# Tuning a nanobody against prolactin-inducible protein

The target was human prolactin-inducible protein: QDNTRKIIIKNFDIPKSVRPNDEVTAVLAVQTELKECMVVKTYLISSIPLQGAFNYKYTACLCDDNPKTFYWDFYTNRTVQIAAVVDVIRELGICPDDAAVIPIKNNRFYTIEILKVE

The starting nanobody, numbered sequentially along its chain, was: DVQLVESGGGLVQPGGSLRLSCVASGFTFSSYPMGWVRQAPGKGLEWVSYIFWGGDAFYADSVEGRFAISRDNAKNTLYLQMNRLKPEDTAVYYCAKEYDGGTFGDIGFFEIAGQGTQVTVSS

The two are predicted to dock like this:
Amino acid sequence: QDNTRKIIIKNFDIPKSVRPNDEVTAVLAVQTELKECMVVKTYLISSIPLQGAFNYKYTACLCDDNPKTFYWDFYTNRTVQIAAVVDVIRELGICPDDAAVIPIKNNRFYTIEILKVE
Amino acid sequence: DVQLVESGGGLVQPGGSLRLSCVASGFTFSSYPMGWVRQAPGKGLEWVSYIFWGGDAFYADSVEGRFAISRDNAKNTLYLQMNRLKPEDTAVYYCAKEYDGGTFGDIGFFEIAGQGTQVTVSS
């Protein structure tokens, strides 16, 4: 199990720079190497407050045969650091037959990118 | 260079409280997630808590509900309020700066640069 990656953030794509108030789409791609499913919650955290759809939190069933991609559309006037976070959680009704593992530890993963406003 | 100076540790009875402080210099404090890690005698490092730029905070299961992390970006200072202390909380506590770039794993990896502060919980 030491070589089995429970959560892999394949990519977290945001534009390197935008003009003030350009619409930005952030894209988070997540997969697992476990042969079991997990319920994941994905969301963004920013270094300055952002409003609207940026704050939406997804819940999804992540299985080794079904990688997931999540999207956020937002605007900003200011350069901001953004963390994409993936939490493995206990929640019924998300995975088929509630067939999901609930790891005891190491249930939060993240990566950080900078969006520059020029 | 990154400098982190921890203080506020001491000897306390079970059920007691302590407040740790960490003064940071050598980097732009407000631009980084910060955290606390601890090392019990003869054990490896264990993450305790971390806090993102604007105050979003996360805790290890063993301390959630008892510890509160906070930061004062104007003073370049990180805090850890520890309540209802237990003997298993005995450790050297280190302030840590998040590494530059992406991080994978439960909470990512943090850079330790200070000497730490000893917390001893004993009757």
């Amino acid at each position: 199990q030491d070589n089995t990656r429970k959560i892999i953030i394949k990519n977290f794509d945001i534009p390197k720079s935008v003009r003030p108030n350009d619409e930005v789409t952030a894209v988070l791609a997540v997969q697992t190497e476990l042969k079991e499913c997990m319920v994941v919650k994905t969301y963004l955290i920013s270094s300055i407050p952002l409003q609207g759809a940026f704050n939406y939190k997804y819940t999804a069933c992540l299985c080794d045969d079904n990688p997931k991609t999540f999207y956020w559309d937002f605007y900003t006037n200011r350069t901001v650091q953004i963390a994409a976070v993936v939490d493995v959680i206990r929640e019924l009704g998300i995975c088929p037959d509630d067939a999901a593992v609930i790891p005891i530890k190491n249930n939060r993963f993240y990566t950080i990118e900078i969006l520059k406003v020029e | 260079d990154v400098q982190l100076v921890e203080s506020g540790g001491g000897l306390v009875q079970p059920g007691g409280s302590l407040r740790l402080s960490c003064v940071a210099s050598g980097f732009t404090f407000s631009s980084y997630p910060m955290g606390w890690v601890r090392q019990a005698p003869g054990k490896g490092l264990e993450w305790v808590s971390y806090i993102f730029w604007g105050g979003d905070a996360f805790y290890a299961d063993s301390v959630e509900g008892r510890f509160a992390i906070s930061r004062d970006n104007a003073k370049n200072t990180l805090y850890l309020q520890m309540n209802r202390l237990k003997p298993e909380d005995t450790a050297v506590y280190y302030c840590a700066k998040e590494y530059d770039g992406g991080t994978f794993g439960d909470i990512g990896f943090f850079e330790i640069a200070g000497q730490g502060t000893q917390v001893t919980v004993s009757s």

All structures and effects on binding described here were computed predictions, not measurements.

## The long CDR3 loop and binder position 56

The first trial changed T to G at position 103, where the threonine grazed target Y110 and T111. For this mutation, the model expected binding to rise. G103 formed a backbone-to-backbone hydrogen bond with target Y110, and binder G105 formed another with target R108. Glycine's flexibility probably let the loop lie along this target strand. The mutation was kept.

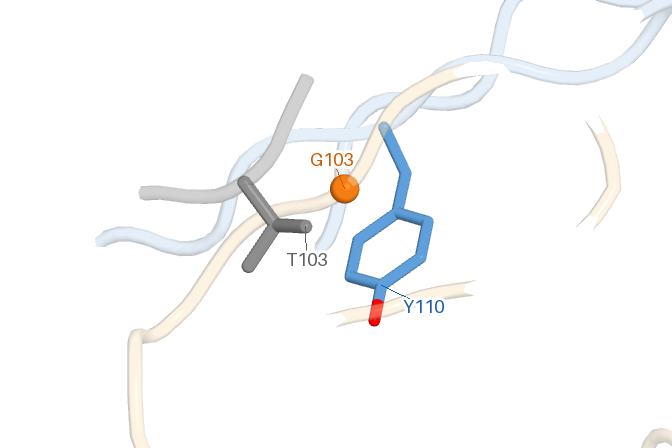
T to G at position 103 beside target Y110, with the old side chain gray, the new residue orange and the target blue. Throughout, dashed lines are the polar contacts of just the one model drawn; the text follows the consensus of the predictions, so the two can differ.

Trial 2 combined D to F at position 56 with G to I at position 101. D56 had rested against target I45, while G101 paired with the backbone of target I112. In the prediction, the pair seemed to hurt binding badly. The model could no longer place the binder reliably, so neither mutation could be singled out. Both were dropped.

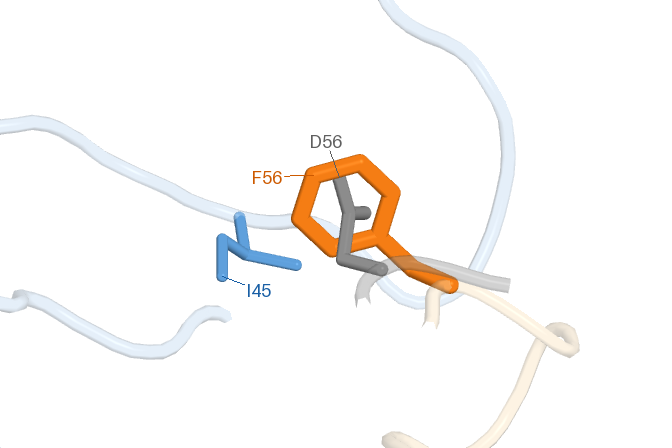
D to F at position 56, with target I45.

Trial 3 changed F to Y at position 104, whose ring lay against target F109. Compared with the running best, the computed outcome was strongly negative for binding. The binder docked differently, with a backbone hydrogen bond linking Y104 to target N55. The added hydroxyl may have been hard to accommodate in this version of the loop, and phenylalanine stayed.

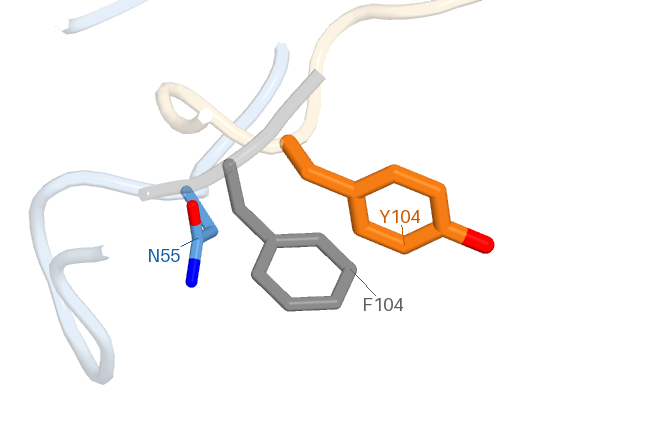
F to Y at position 104 near target N55, with the old binder laid onto the new pose.

Trial 4 paired F to Y at position 104 with D to S at position 106. F104 had touched target F109, and D106 had hydrogen-bonded to the backbone of target N107 and R108. As modelled, the pair made the binder less sticky, and it was discarded. In a shifted pose, Y104 met target K10 and N11, while S106 made little contact. Binder G103 and G105 lost their backbone bonds to the strand, a plausible cause of the decline.

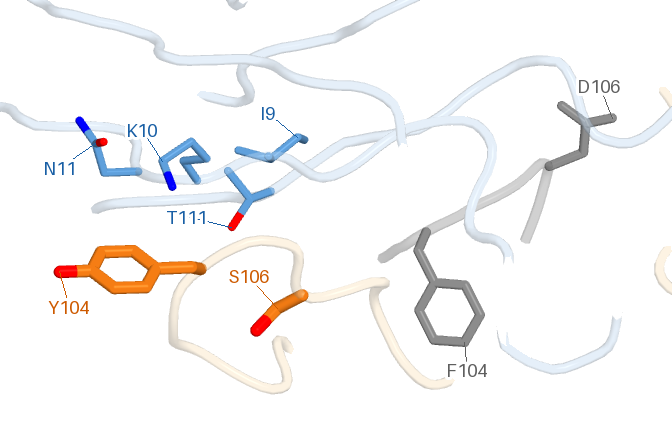
F to Y at position 104 and D to S at position 106 near target I9, K10, N11 and T111, with the old binder overlaid on the new pose.

Trial 5 changed G to I at position 102, which only brushed target Y110 and T111. This variant was expected to bind more tightly than the running best, and replaced it. The isoleucine also made little contact, although binder Y50 now leaned on target Y110. Any benefit was probably indirect.

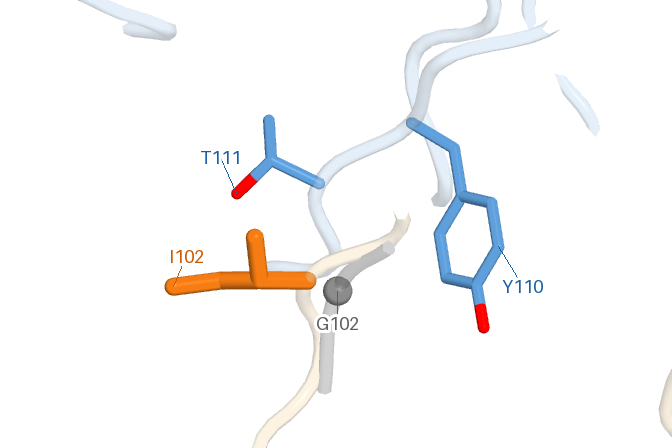
G to I at position 102, with target Y110 and T111.

Trial 6 changed D to Y at position 106, where the aspartate hydrogen-bonded to the target backbone from N106 to R108. The model expected binding to hold about level. Y106 lay against target S47, I48 and P49 in a different pose, so the tie did not show that the side chains were interchangeable. Aspartate stayed.

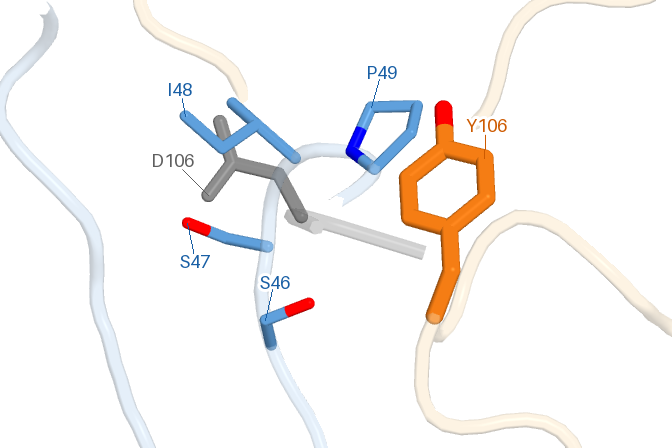
D to Y at position 106 near target S46 through P49, with the old binder laid onto the new pose.

Trial 7 made three mutations: F to Y at position 104, G to M at position 105 and F to N at position 109. Both phenylalanines had only skimmed the target, while G105 paired with the backbone of target R108. The set seemed to help predicted binding slightly and was carried forward.

Y104 hydrogen-bonded to the backbone of target R5 and I7. M105 kept its backbone bond and settled against target V85, R108 and Y110, while binder N109 hydrogen-bonded to target Y110. Tyrosine at 104 had fared poorly earlier, so its value probably depended on the surrounding loop.

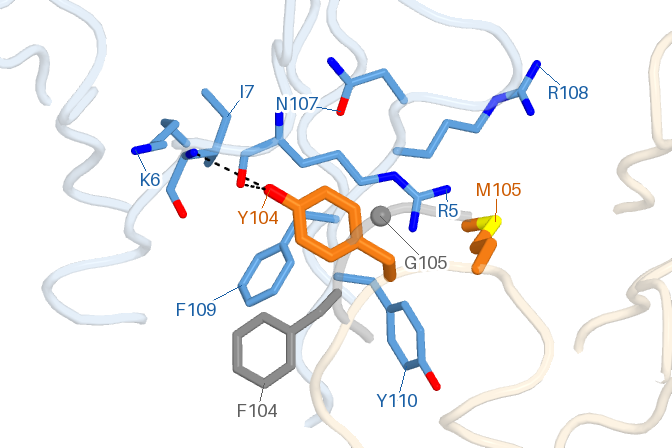
F to Y at position 104 and G to M at position 105, with target R5 through I7 and N107 through Y110.

## Binder position 59

Trial 8 changed Y to Q at position 59, which made only glancing contact with target N106 and R108. Against the running best, the computed result was sharply negative for binding. Q59 hardly reached the target, and the pose shifted, costing contacts with target I45 and I112. The tyrosine, which was retained, may have braced the nanobody's own binding surface.

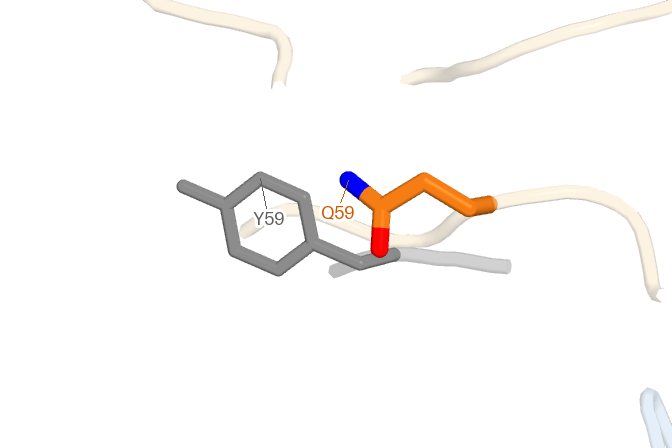
Y to Q at position 59, with no target residue close enough to draw.

## Along the target strand from R108 to I112

Trial 9 changed G to P at position 103, M to Y at position 105 and N to Y at position 109. G103 and N109 had hydrogen-bonded to target Y110, and M105 to target R108. The trio left the modelled binder far less sticky and was rejected. All three bonds vanished as the pose shifted, and Y105 moved to target I9 and F109. Proline cannot donate a backbone hydrogen bond, which may have contributed, but its effect was not isolated.

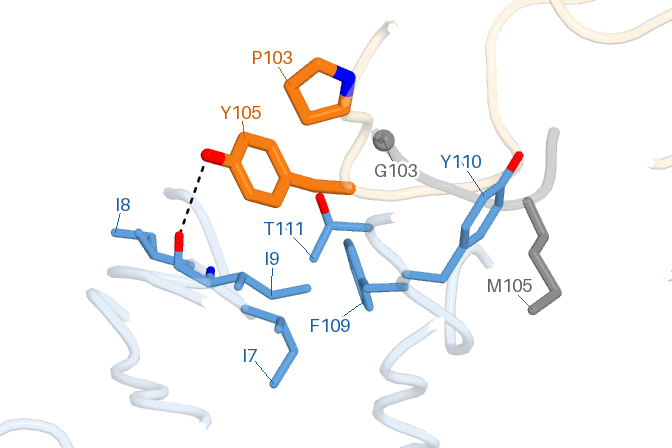
M to Y at position 105 and G to P at position 103 near target I7 through I9 and F109 through T111, with the old binder overlaid on the new pose.

Trial 10 changed Y to W at position 104. The tyrosine had bonded to the backbone of target R5 and I7 and touched target R5, R108 and F109. The variant was expected to bind about as tightly as the running best. Tryptophan spread across target T4, K6, I7 and N106 through F109 without those hydrogen bonds, perhaps an even trade. Tyrosine stayed.

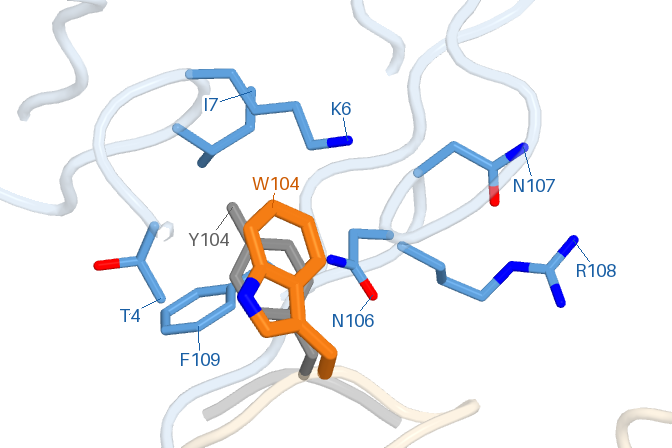
Y to W at position 104, with target T4, K6, I7 and N106 through F109.

Trial 11 combined I to G at position 102 with I to V at position 107. I102 now rested on target F109 and T111, while I107 had no consistent target partner. The model expected binding to rise, and both mutations were kept. G102 only grazed the strand and V107 made no lasting contact, leaving the gain unexplained. Since this reversed trial 5, either the preference at 102 depended on its neighbors or valine outweighed the loss.

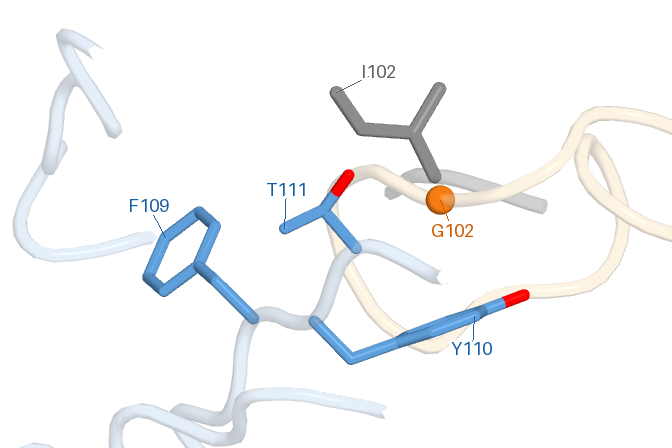
I to G at position 102, with target F109, Y110 and T111.

Trial 12 changed Y to I at position 104, M to Y at position 105 and N to F at position 109. Y104 had touched target T4 and F109, M105 had held target R108 and Y110, and N109 had also met target Y110. The computed outcome was heavily negative for binding, so the running best stood.

I104 took over the backbone bond to target R108, Y105 moved to target K105 and N106, and binder F109 found no stable partner. Binder G102 replaced G103 in pairing with target Y110, while G101 lost its bond to target I112. The loop had apparently slipped by one residue along the strand.

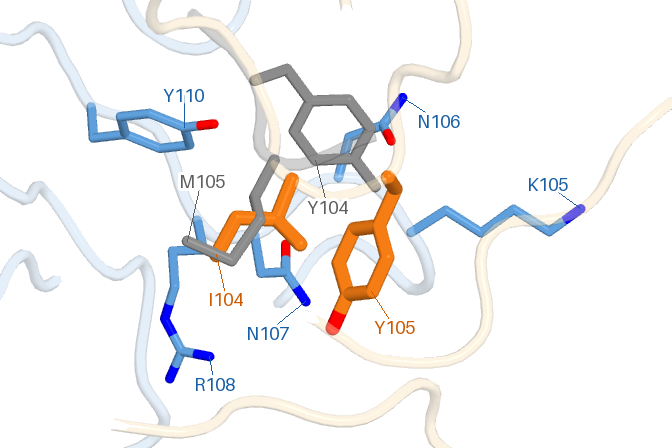
Y to I at position 104 and M to Y at position 105 near target K105 through R108 and Y110, with the old binder laid onto the new pose.

## CDR1 and the flanks of CDR3

Trial 13 changed T to D at position 28, P to I at position 33 and G to D at position 108. Only P33 had a regular partner, target I112. The set seemed to help predicted binding a little and was adopted. I33 sat against target Y110, while neither aspartate engaged the target consistently. That hydrophobic contact may have helped, but the credit could not be divided.

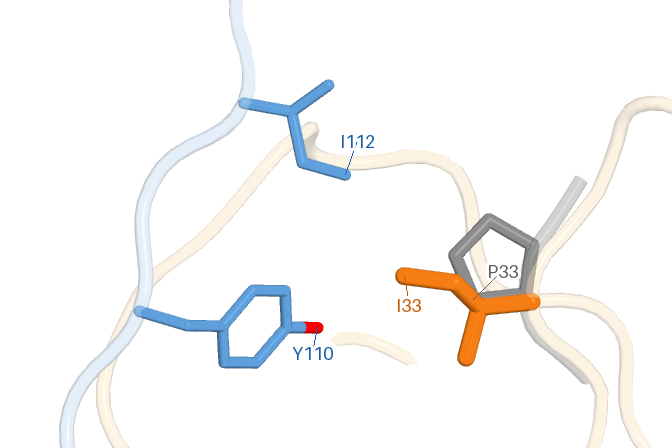
P to I at position 33, with target Y110 and I112.

Trial 14 changed D to N at position 100, which had no persistent target contact. In the model, this left the binder about as sticky as before. N100 also lacked a partner, suggesting that the charge here mattered little. Aspartate stayed.

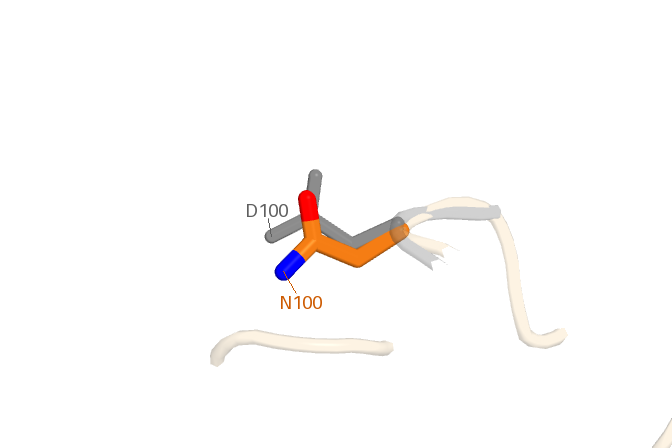
D to N at position 100, with no target residue close enough to draw.

## What the target wants from a binder

The best design came from trial 13 and was predicted to bind far better than the start. It carried the new residues D28, I33, G103, Y104, M105, V107, D108 and N109.

Its sequence was: DVQLVESGGGLVQPGGSLRLSCVASGFDFSSYIMGWVRQAPGKGLEWVSYIFWGGDAFYADSVEGRFAISRDNAKNTLYLQMNRLKPEDTAVYYCAKEYDGGGYMDVDNFEIAGQGTQVTVSS

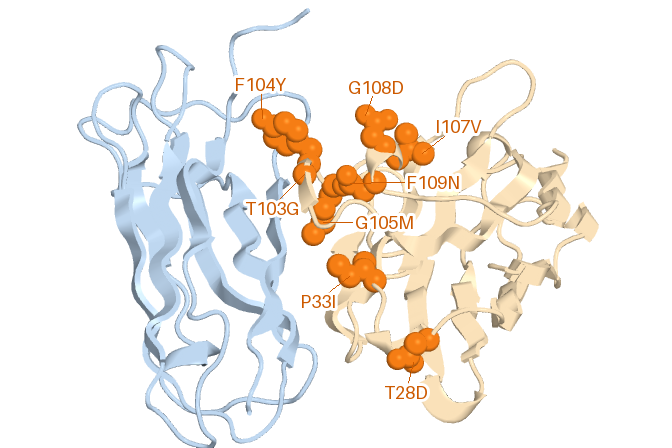
The whole final complex, with the target pale blue, the binder pale orange and side chains that differ from the start as orange spheres.

The predictions favored a loop that paired with the target's strand, joining the backbones of binder G101, G103 and M105 to target I112, Y110 and R108, respectively. With flexible methionine at 105 and small, polar asparagine at 109, position 104 accepted either tyrosine or tryptophan.

Beside that loop, the binder's aromatic F52, W53 and F58 covered the patch around target I45. Target Y110 was a second hub, met by binder I33, Y50, F52 and M105 and hydrogen-bonded by binder E98 and N109.

The predictions argued for keeping binder Y59 despite its light contact. They also favored avoiding combinations that replaced the glycines at 101 or 103, or that put aromatic rings at both 105 and 109.